Side-chain changes in a minibinder modelled against a DUF4935 domain-containing protein

A helix-borne methionine lay within the binding site on the target, a DUF4935 domain-containing protein from Nostocales (the sequence may represent a single domain). The site combined this and other nonpolar side chains with several charged ones, and the binder was a helical protein of 81 residues. All structures were predicted, and every difference in binding was a computational model's assessment of those structures, with nothing measured.

Target sequence: MIIYLETNSIMAIAKGRNKELEDFVYHSSGNLKFVIPSICLMETLVAIEREEKRSQSFSQTIQIEMNEGKRNKGLTNSQSFANYLELCLIDYGKVLRDFRKRFLNILEYLKNHCELIEPSIKMLEATLTNPLLPGKNQKRDDFILQVILAHAENNLSINKAFFSENTKEFGNTNIQQILANLGINYFSKIPNLEGWLNKQ

Starting binder sequence: SAFTFDDYIEIFDAARKDEDAFQALIDRAESLASKDPDNLRVFNLSIQNYKDADDDDPEDNKLFLIMWLFTIVAQNERELQ

A model of the two together, with the target as the first chain:
Amino acid sequence: MIIYLETNSIMAIAKGRNKELEDFVYHSSGNLKFVIPSICLMETLVAIEREEKRSQSFSQTIQIEMNEGKRNKGLTNSQSFANYLELCLIDYGKVLRDFRKRFLNILEYLKNHCELIEPSIKMLEATLTNPLLPGKNQKRDDFILQVILAHAENNLSINKAFFSENTKEFGNTNIQQILANLGINYFSKIPNLEGWLNKQ
Amino acid sequence: SAFTFDDYIEIFDAARKDEDAFQALIDRAESLASKDPDNLRVFNLSIQNYKDADDDDPEDNKLFLIMWLFTIVAQNERELQ
Repeated sequence: MIIYLETNSIMAIAKGRNKELEDFVYHSSGNLKFVIPSICLMETLVAIEREEKRSQSFSQTIQIEMNEGKRNKGLTNSQSFANYLELCLIDYGKVLRDFRKRFLNILEYLKNHCELIEPSIKMLEATLTNPLLPGKNQKRDDFILQVILAHAENNLSINKAFFSENTKEFGNTNIQQILANLGINYFSKIPNLEGWLNKQ
Repeated sequence: SAFTFDDYIEIFDAARKDEDAFQALIDRAESLASKDPDNLRVFNLSIQNYKDADDDDPEDNKLFLIMWLFTIVAQNERELQ
């Protein structure tokens, strides 16, 4: 069986946002094959860098406010607030180290346990000239979809699922029908995917 | 595959962070695409789409072009083997 994953699923595991997905991916049976568009790993690197930039900006803002509060020596509430901000920075540092470690772990796991779909110029042309998701800010999700559909066309006889929590983009009726025409069942909840697998 | 998982990560990261690496990726994609009129047309569409993109998120527009350039390079390297 083929299970397609995309960027949001990798990030959900790295951030500890979906324990069911994490357990499903790490403890899957040997008859499941995870398949990920290679572009999704590139997007993951971007997402992590954006998270790190946002975290650095947040930490810098907290540092500035902490220093301002420490300068207000006559204001007891300002001194107290600065102390909480210092503890906040310490705990935030622990959170960031946990996130980095979890990301490296999922990346290493995927390197050894998944198939990467290499994109083609035909898939890129489809995204540029005949997108299935026509919105201005949907081209990356459209390219991901085009890559999954092209891989599925070469695997028509195999039971296939696409798991993504991005229901806004991938969960609409038109996209689910396009997926279903190539034998791909869409799931946004792990219990539903597991229930479907038990019936196969 | 012409590129390993780690090669994709390294090339993509370099192109995002270094303007010389970004230009080198564009030049390589153009050179490889120029061997086939259909591939050159797709390269030109990718460049035009980047130039026509909204200025709302210039970083996202660059990242999307880099992803398309990787597609052109990877496909052409595989076809030459």

Each design was made from the running best, initially the starting binder, and compared with it. All changes were to binder residues.

1. S1→N ranked about the same as the starting binder. The serine, in the N-terminal loop, had only grazed target E118, and the asparagine made no lasting contact. Exchanging small polar residues at this fringe position seemed to matter little, and the change was not kept.

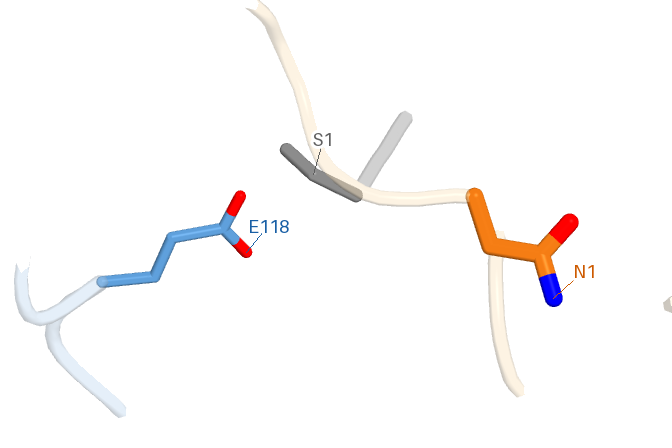
Binder change S1→N near target E118, with the old side chain in gray, the new one in orange and the target residue in blue. Dashes in these pictures mark polar contacts in a single prediction; the text counts only contacts that most of the models share.

2. F5→E left predicted binding essentially unchanged. From helix 1, the phenylalanine had rested against target L41, L107, K111 and L116, of which the glutamate retained K111 and L116. A negative charge near the lysine may have offset the lost nonpolar contact. F5 stayed in the running best.

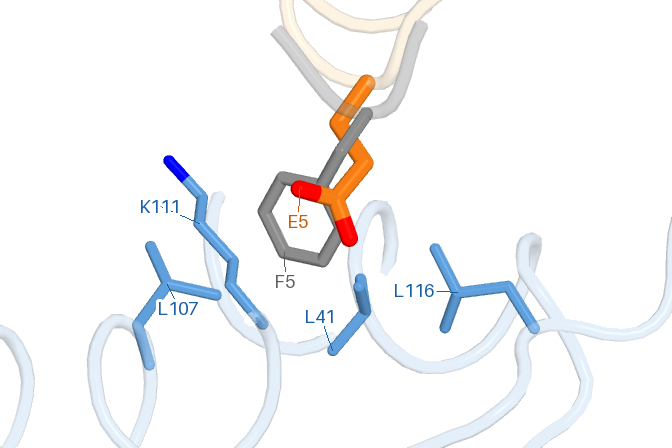
Binder change F5→E with target L41, L107, K111 and L116.

3. Y8→Q gave a far better predicted binder and became the running best. Both side chains lay against target M42 from helix 1. With the smaller glutamine, binder F5 and I9 also reached M42, and binder E59 formed a salt bridge with target R50, although some contacts elsewhere were lost. The tyrosine ring had plausibly kept the helix from settling around the methionine.

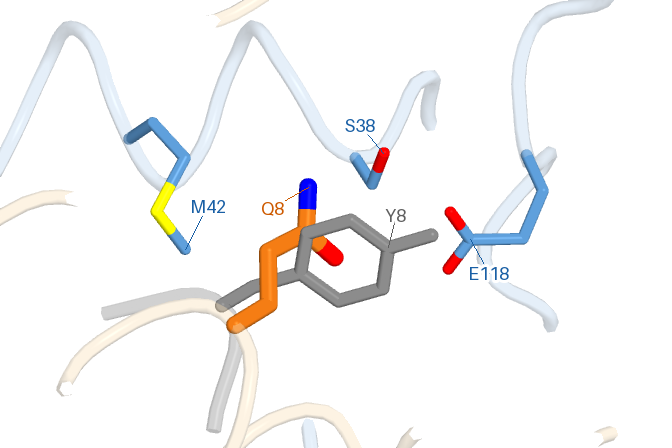
Binder change Y8→Q with target S38, M42 and E118.

4. L45→F ranked far worse and was discarded. The binder's leucine, in helix 3, had lightly brushed target L128 and T129. The phenylalanine pressed more fully against T129, while binder F5 and I9 lost contact with target M42. A rigid ring here may have shifted the binder enough to disturb helix 1.

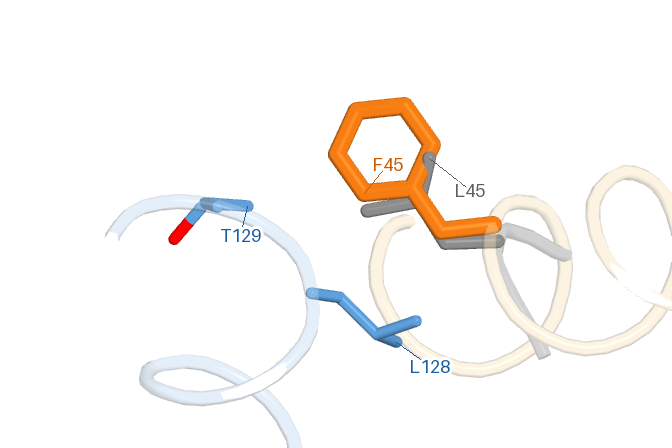
Binder change L45→F with target L128 and T129.

5. With Q75→Y, the modelled interaction got weaker. Both residues, in helix 4, contacted target S120 and I121, but only the glutamine hydrogen-bonded to the I121 backbone. Binder F5 and I9 also left target M42, and binder D57 lost a salt bridge to target R50. The amide probably suited the exposed backbone better than a long, stiff phenol did, and Q75 was retained.

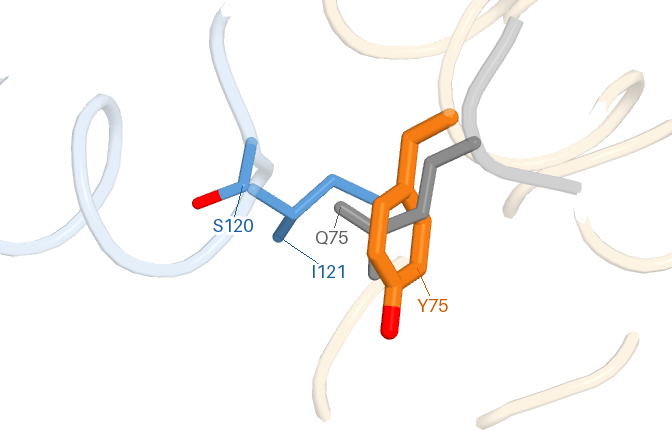
Binder change Q75→Y with target S120 and I121.

6. W68→Q was predicted to stabilize the complex and was carried forward. The helix 4 tryptophan had spanned target L124, L128, K139 and F143, whereas the glutamine met only L124. Its binder neighbours, however, gained contacts: F64 with target K139, M67 with target R140, and T71 with target L124. Removing the indole apparently let the rest of the helix fit more closely.

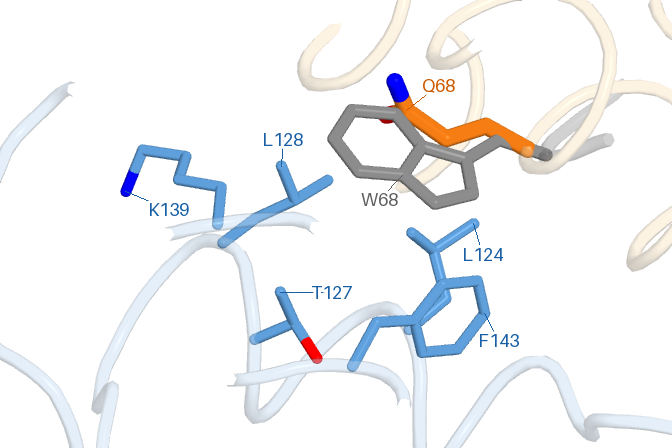
Binder change W68→Q with target L124, T127, L128, K139 and F143.

7. I9→M made no appreciable difference to the ranking. In helix 1, the methionine kept the isoleucine's contact with target L45 and extended to target M42. Binder Q8 replaced S1 as a hydrogen-bond partner of target E118, and binder D13 came near the similarly charged target E49. Gains and losses may have cancelled, and I9 remained.

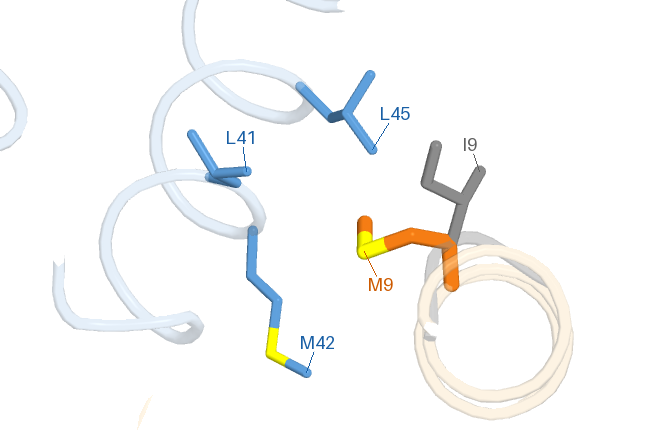
Binder change I9→M with target L41, M42 and L45.

8. T71→L produced a far poorer predicted binder and was dropped. The helix 4 threonine had nestled among target P119, S120, L124 and F143. The leucine gained target I121 but lost F143, and the binder also gave up a hydrogen bond to target E118 and a salt bridge to target K136. The space was probably too tight for leucine, despite its largely nonpolar lining.

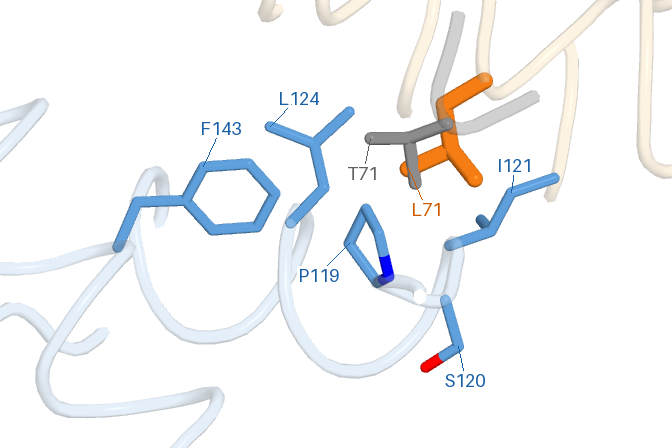
Binder change T71→L with target P119, S120, I121, L124 and F143.

9. F70→L and N76→L together ranked better, and both entered the running best. In helix 4, position 70 drew back to a glancing contact with target M42, while position 76 went from a glancing contact to a firm one with target I121. Binder F5 gained target S38, binder F12 gained target V46, and binder Q8 took over from S1 in hydrogen-bonding to target E118. Less bulk beside the methionine or a nonpolar partner for the isoleucine could have helped, but neither change was tested alone.

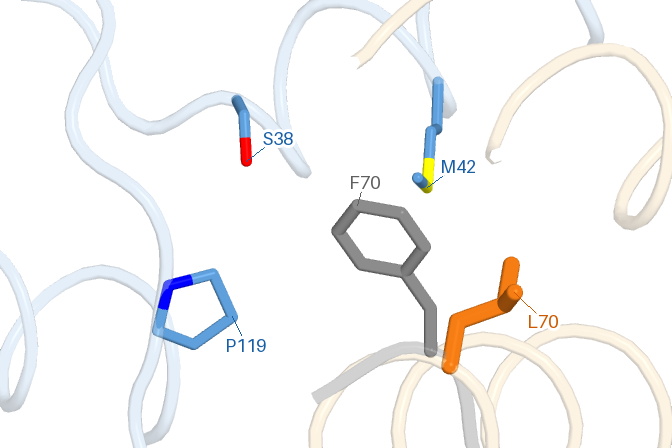
Binder change F70→L with target S38, M42 and P119.

10. N39→L with T71→W was predicted to destabilize the complex greatly, and neither was kept. In helix 3, L39 leaned on target I121, which the asparagine had scarcely reached. W71 kept target P119 and F143 but traded target S120 for I39. Binder I72 lost target I121 and L124, and binder Q75 lost its backbone hydrogen bond. The indole may have wedged helix 4 away, consistent with design 8, although a cost from N39→L could not be excluded.

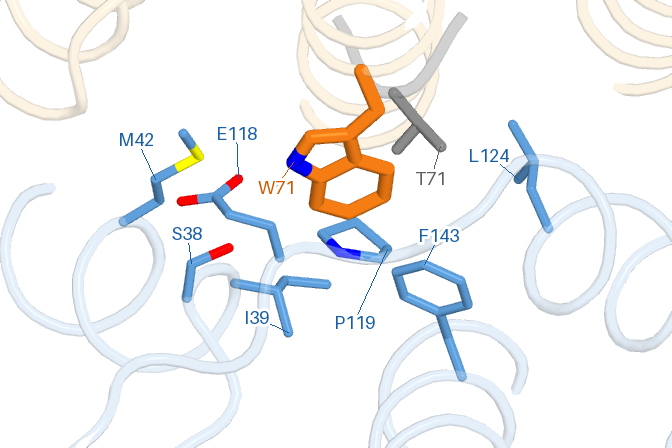
Binder change T71→W with nearby target residues including I39, P119, L124 and F143.

11. Q8→V and D54→Q ranked level with the running best and were not adopted. The valine exchanged the glutamine's hydrogen bond to target E118 for nonpolar contact with target M42. Binder loop position 54 lost its faint contact with target K136. Unless the changes masked each other, the gain in design 3 owed more to removing tyrosine than to introducing glutamine.

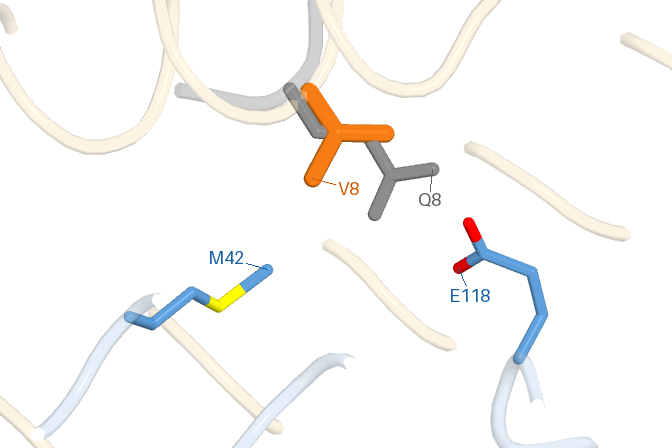
Binder change Q8→V with target M42 and E118.

12. After L63→E, the modelled interaction was about as strong as before. The helix 4 glutamate preserved the leucine's contact with target V46 and added a salt bridge to target R50. The new ion pair may only have repaid the cost of drawing charged groups out of water. L63 was kept.

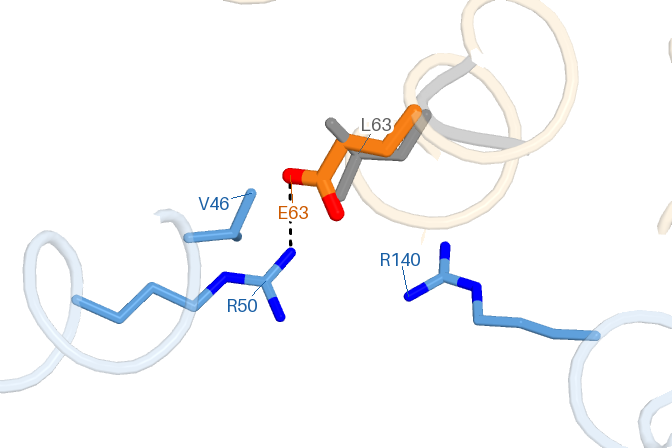
Binder change L63→E with target V46, R50 and R140.

13. S46→W combined with R78→Y ranked far worse, and both were set aside. The helix 3 serine had just skimmed target L124 and L128; the tryptophan contacted target L124, T127, L128 and K139 and hydrogen-bonded to the L124 backbone. In helix 4, the tyrosine lost the arginine's salt bridge to target E118 and found no stable partner. Binder K17 also lost its salt bridge to target E49. Crowding by the tryptophan, the lost charge pairs, or both could have outweighed the added contacts.

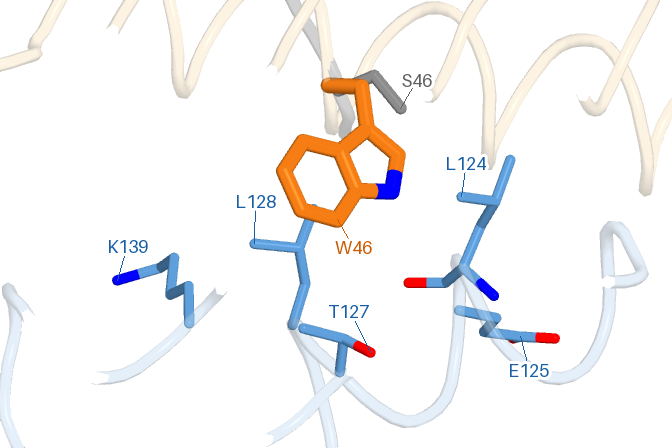
Binder change S46→W with target L124, E125, T127, L128 and K139.

14. Q8→N and R41→M yielded a comparable predicted binder, so the running best stood. The shorter asparagine lost the hydrogen bond to target E118, as binder R78 lost its salt bridge there. In helix 3, the methionine lay against target E125, which the arginine had only brushed. The result again suggested latitude among smaller residues at position 8, though compensation by M41 remained possible.

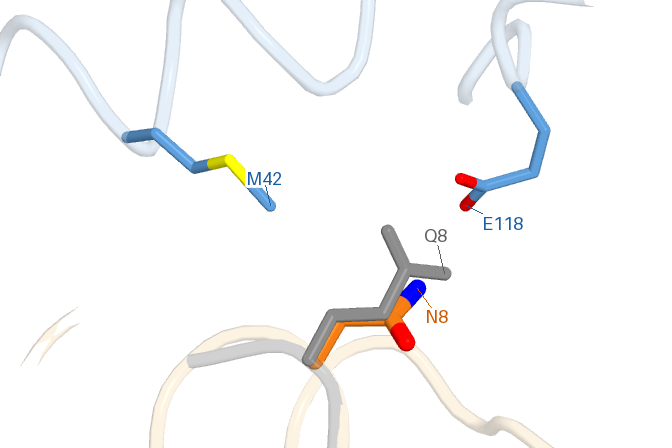
Binder change Q8→N with target M42 and E118.

15. I9→M paired with D38→E ranked about the same, and neither was carried forward. The methionine again added target M42 to its contact with target L45, but binder F5 lost M42. In helix 3, D38 had made no persistent contact, whereas the longer glutamate approached the negative charge of target E125. As in design 7, extra reach at position 9 brought no evident benefit.

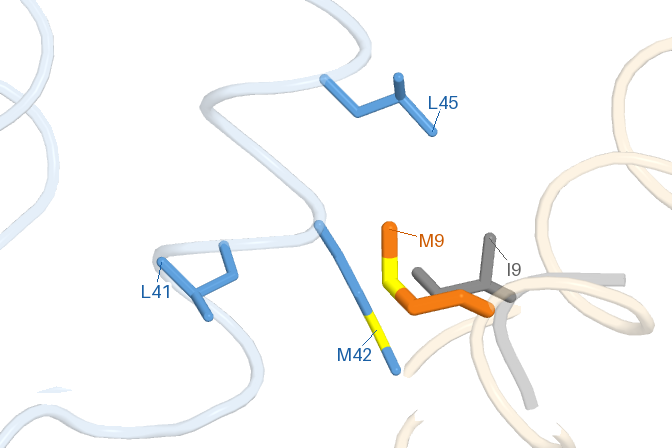
Binder change I9→M with target L41, M42 and L45.

The best overall was design 9, which carried Y8→Q, W68→Q, F70→L and N76→L. It ranked far better than the starting binder, and its interface was predicted with confidence.

Final binder sequence: SAFTFDDQIEIFDAARKDEDAFQALIDRAESLASKDPDNLRVFNLSIQNYKDADDDDPEDNKLFLIMQLLTIVAQLERELQ

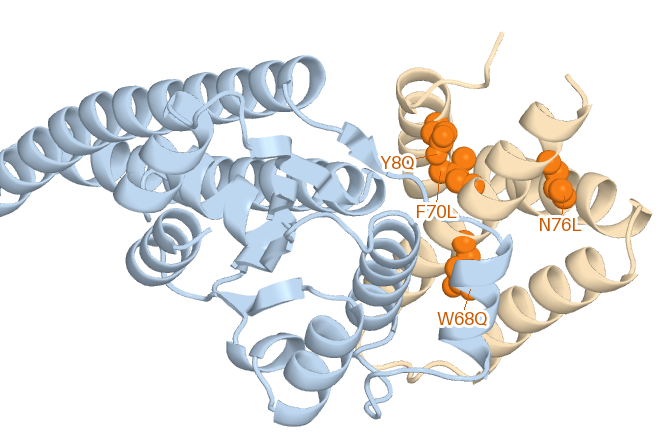
The whole final complex, with the target in pale blue, the binder in pale orange and the side chains that differ from the start as orange spheres.

The predictions favored a closely fitting nonpolar face with polar partners around it. Binder F5, I9, F12, L63 and M67 covered the target helix bearing M42, L45 and V46. Binder V42, I72 and L76 gathered around target I121, and binder F64 lay against target K139, R140 and F143. Salt bridges joined binder D6 to target K111, binder R16 and K17 to target E49, binder D60 to target R140, and binder R78 to target E118. Most of these binder residues were never varied alone, and positions 5 and 63 tolerated glutamate.

Among the binder positions varied, the predictions favored a modest, nonaromatic side chain at 8, glutamine over tryptophan at 68, compact threonine at 71, a backbone-bonding glutamine at 75, and leucines at 70 and 76 as a pair. They mainly disfavored added bulk facing the target stretch from P119 to T129: phenylalanine at binder position 45, leucine at 71, tyrosine at 75 and, within paired changes, tryptophan at 46 or 71.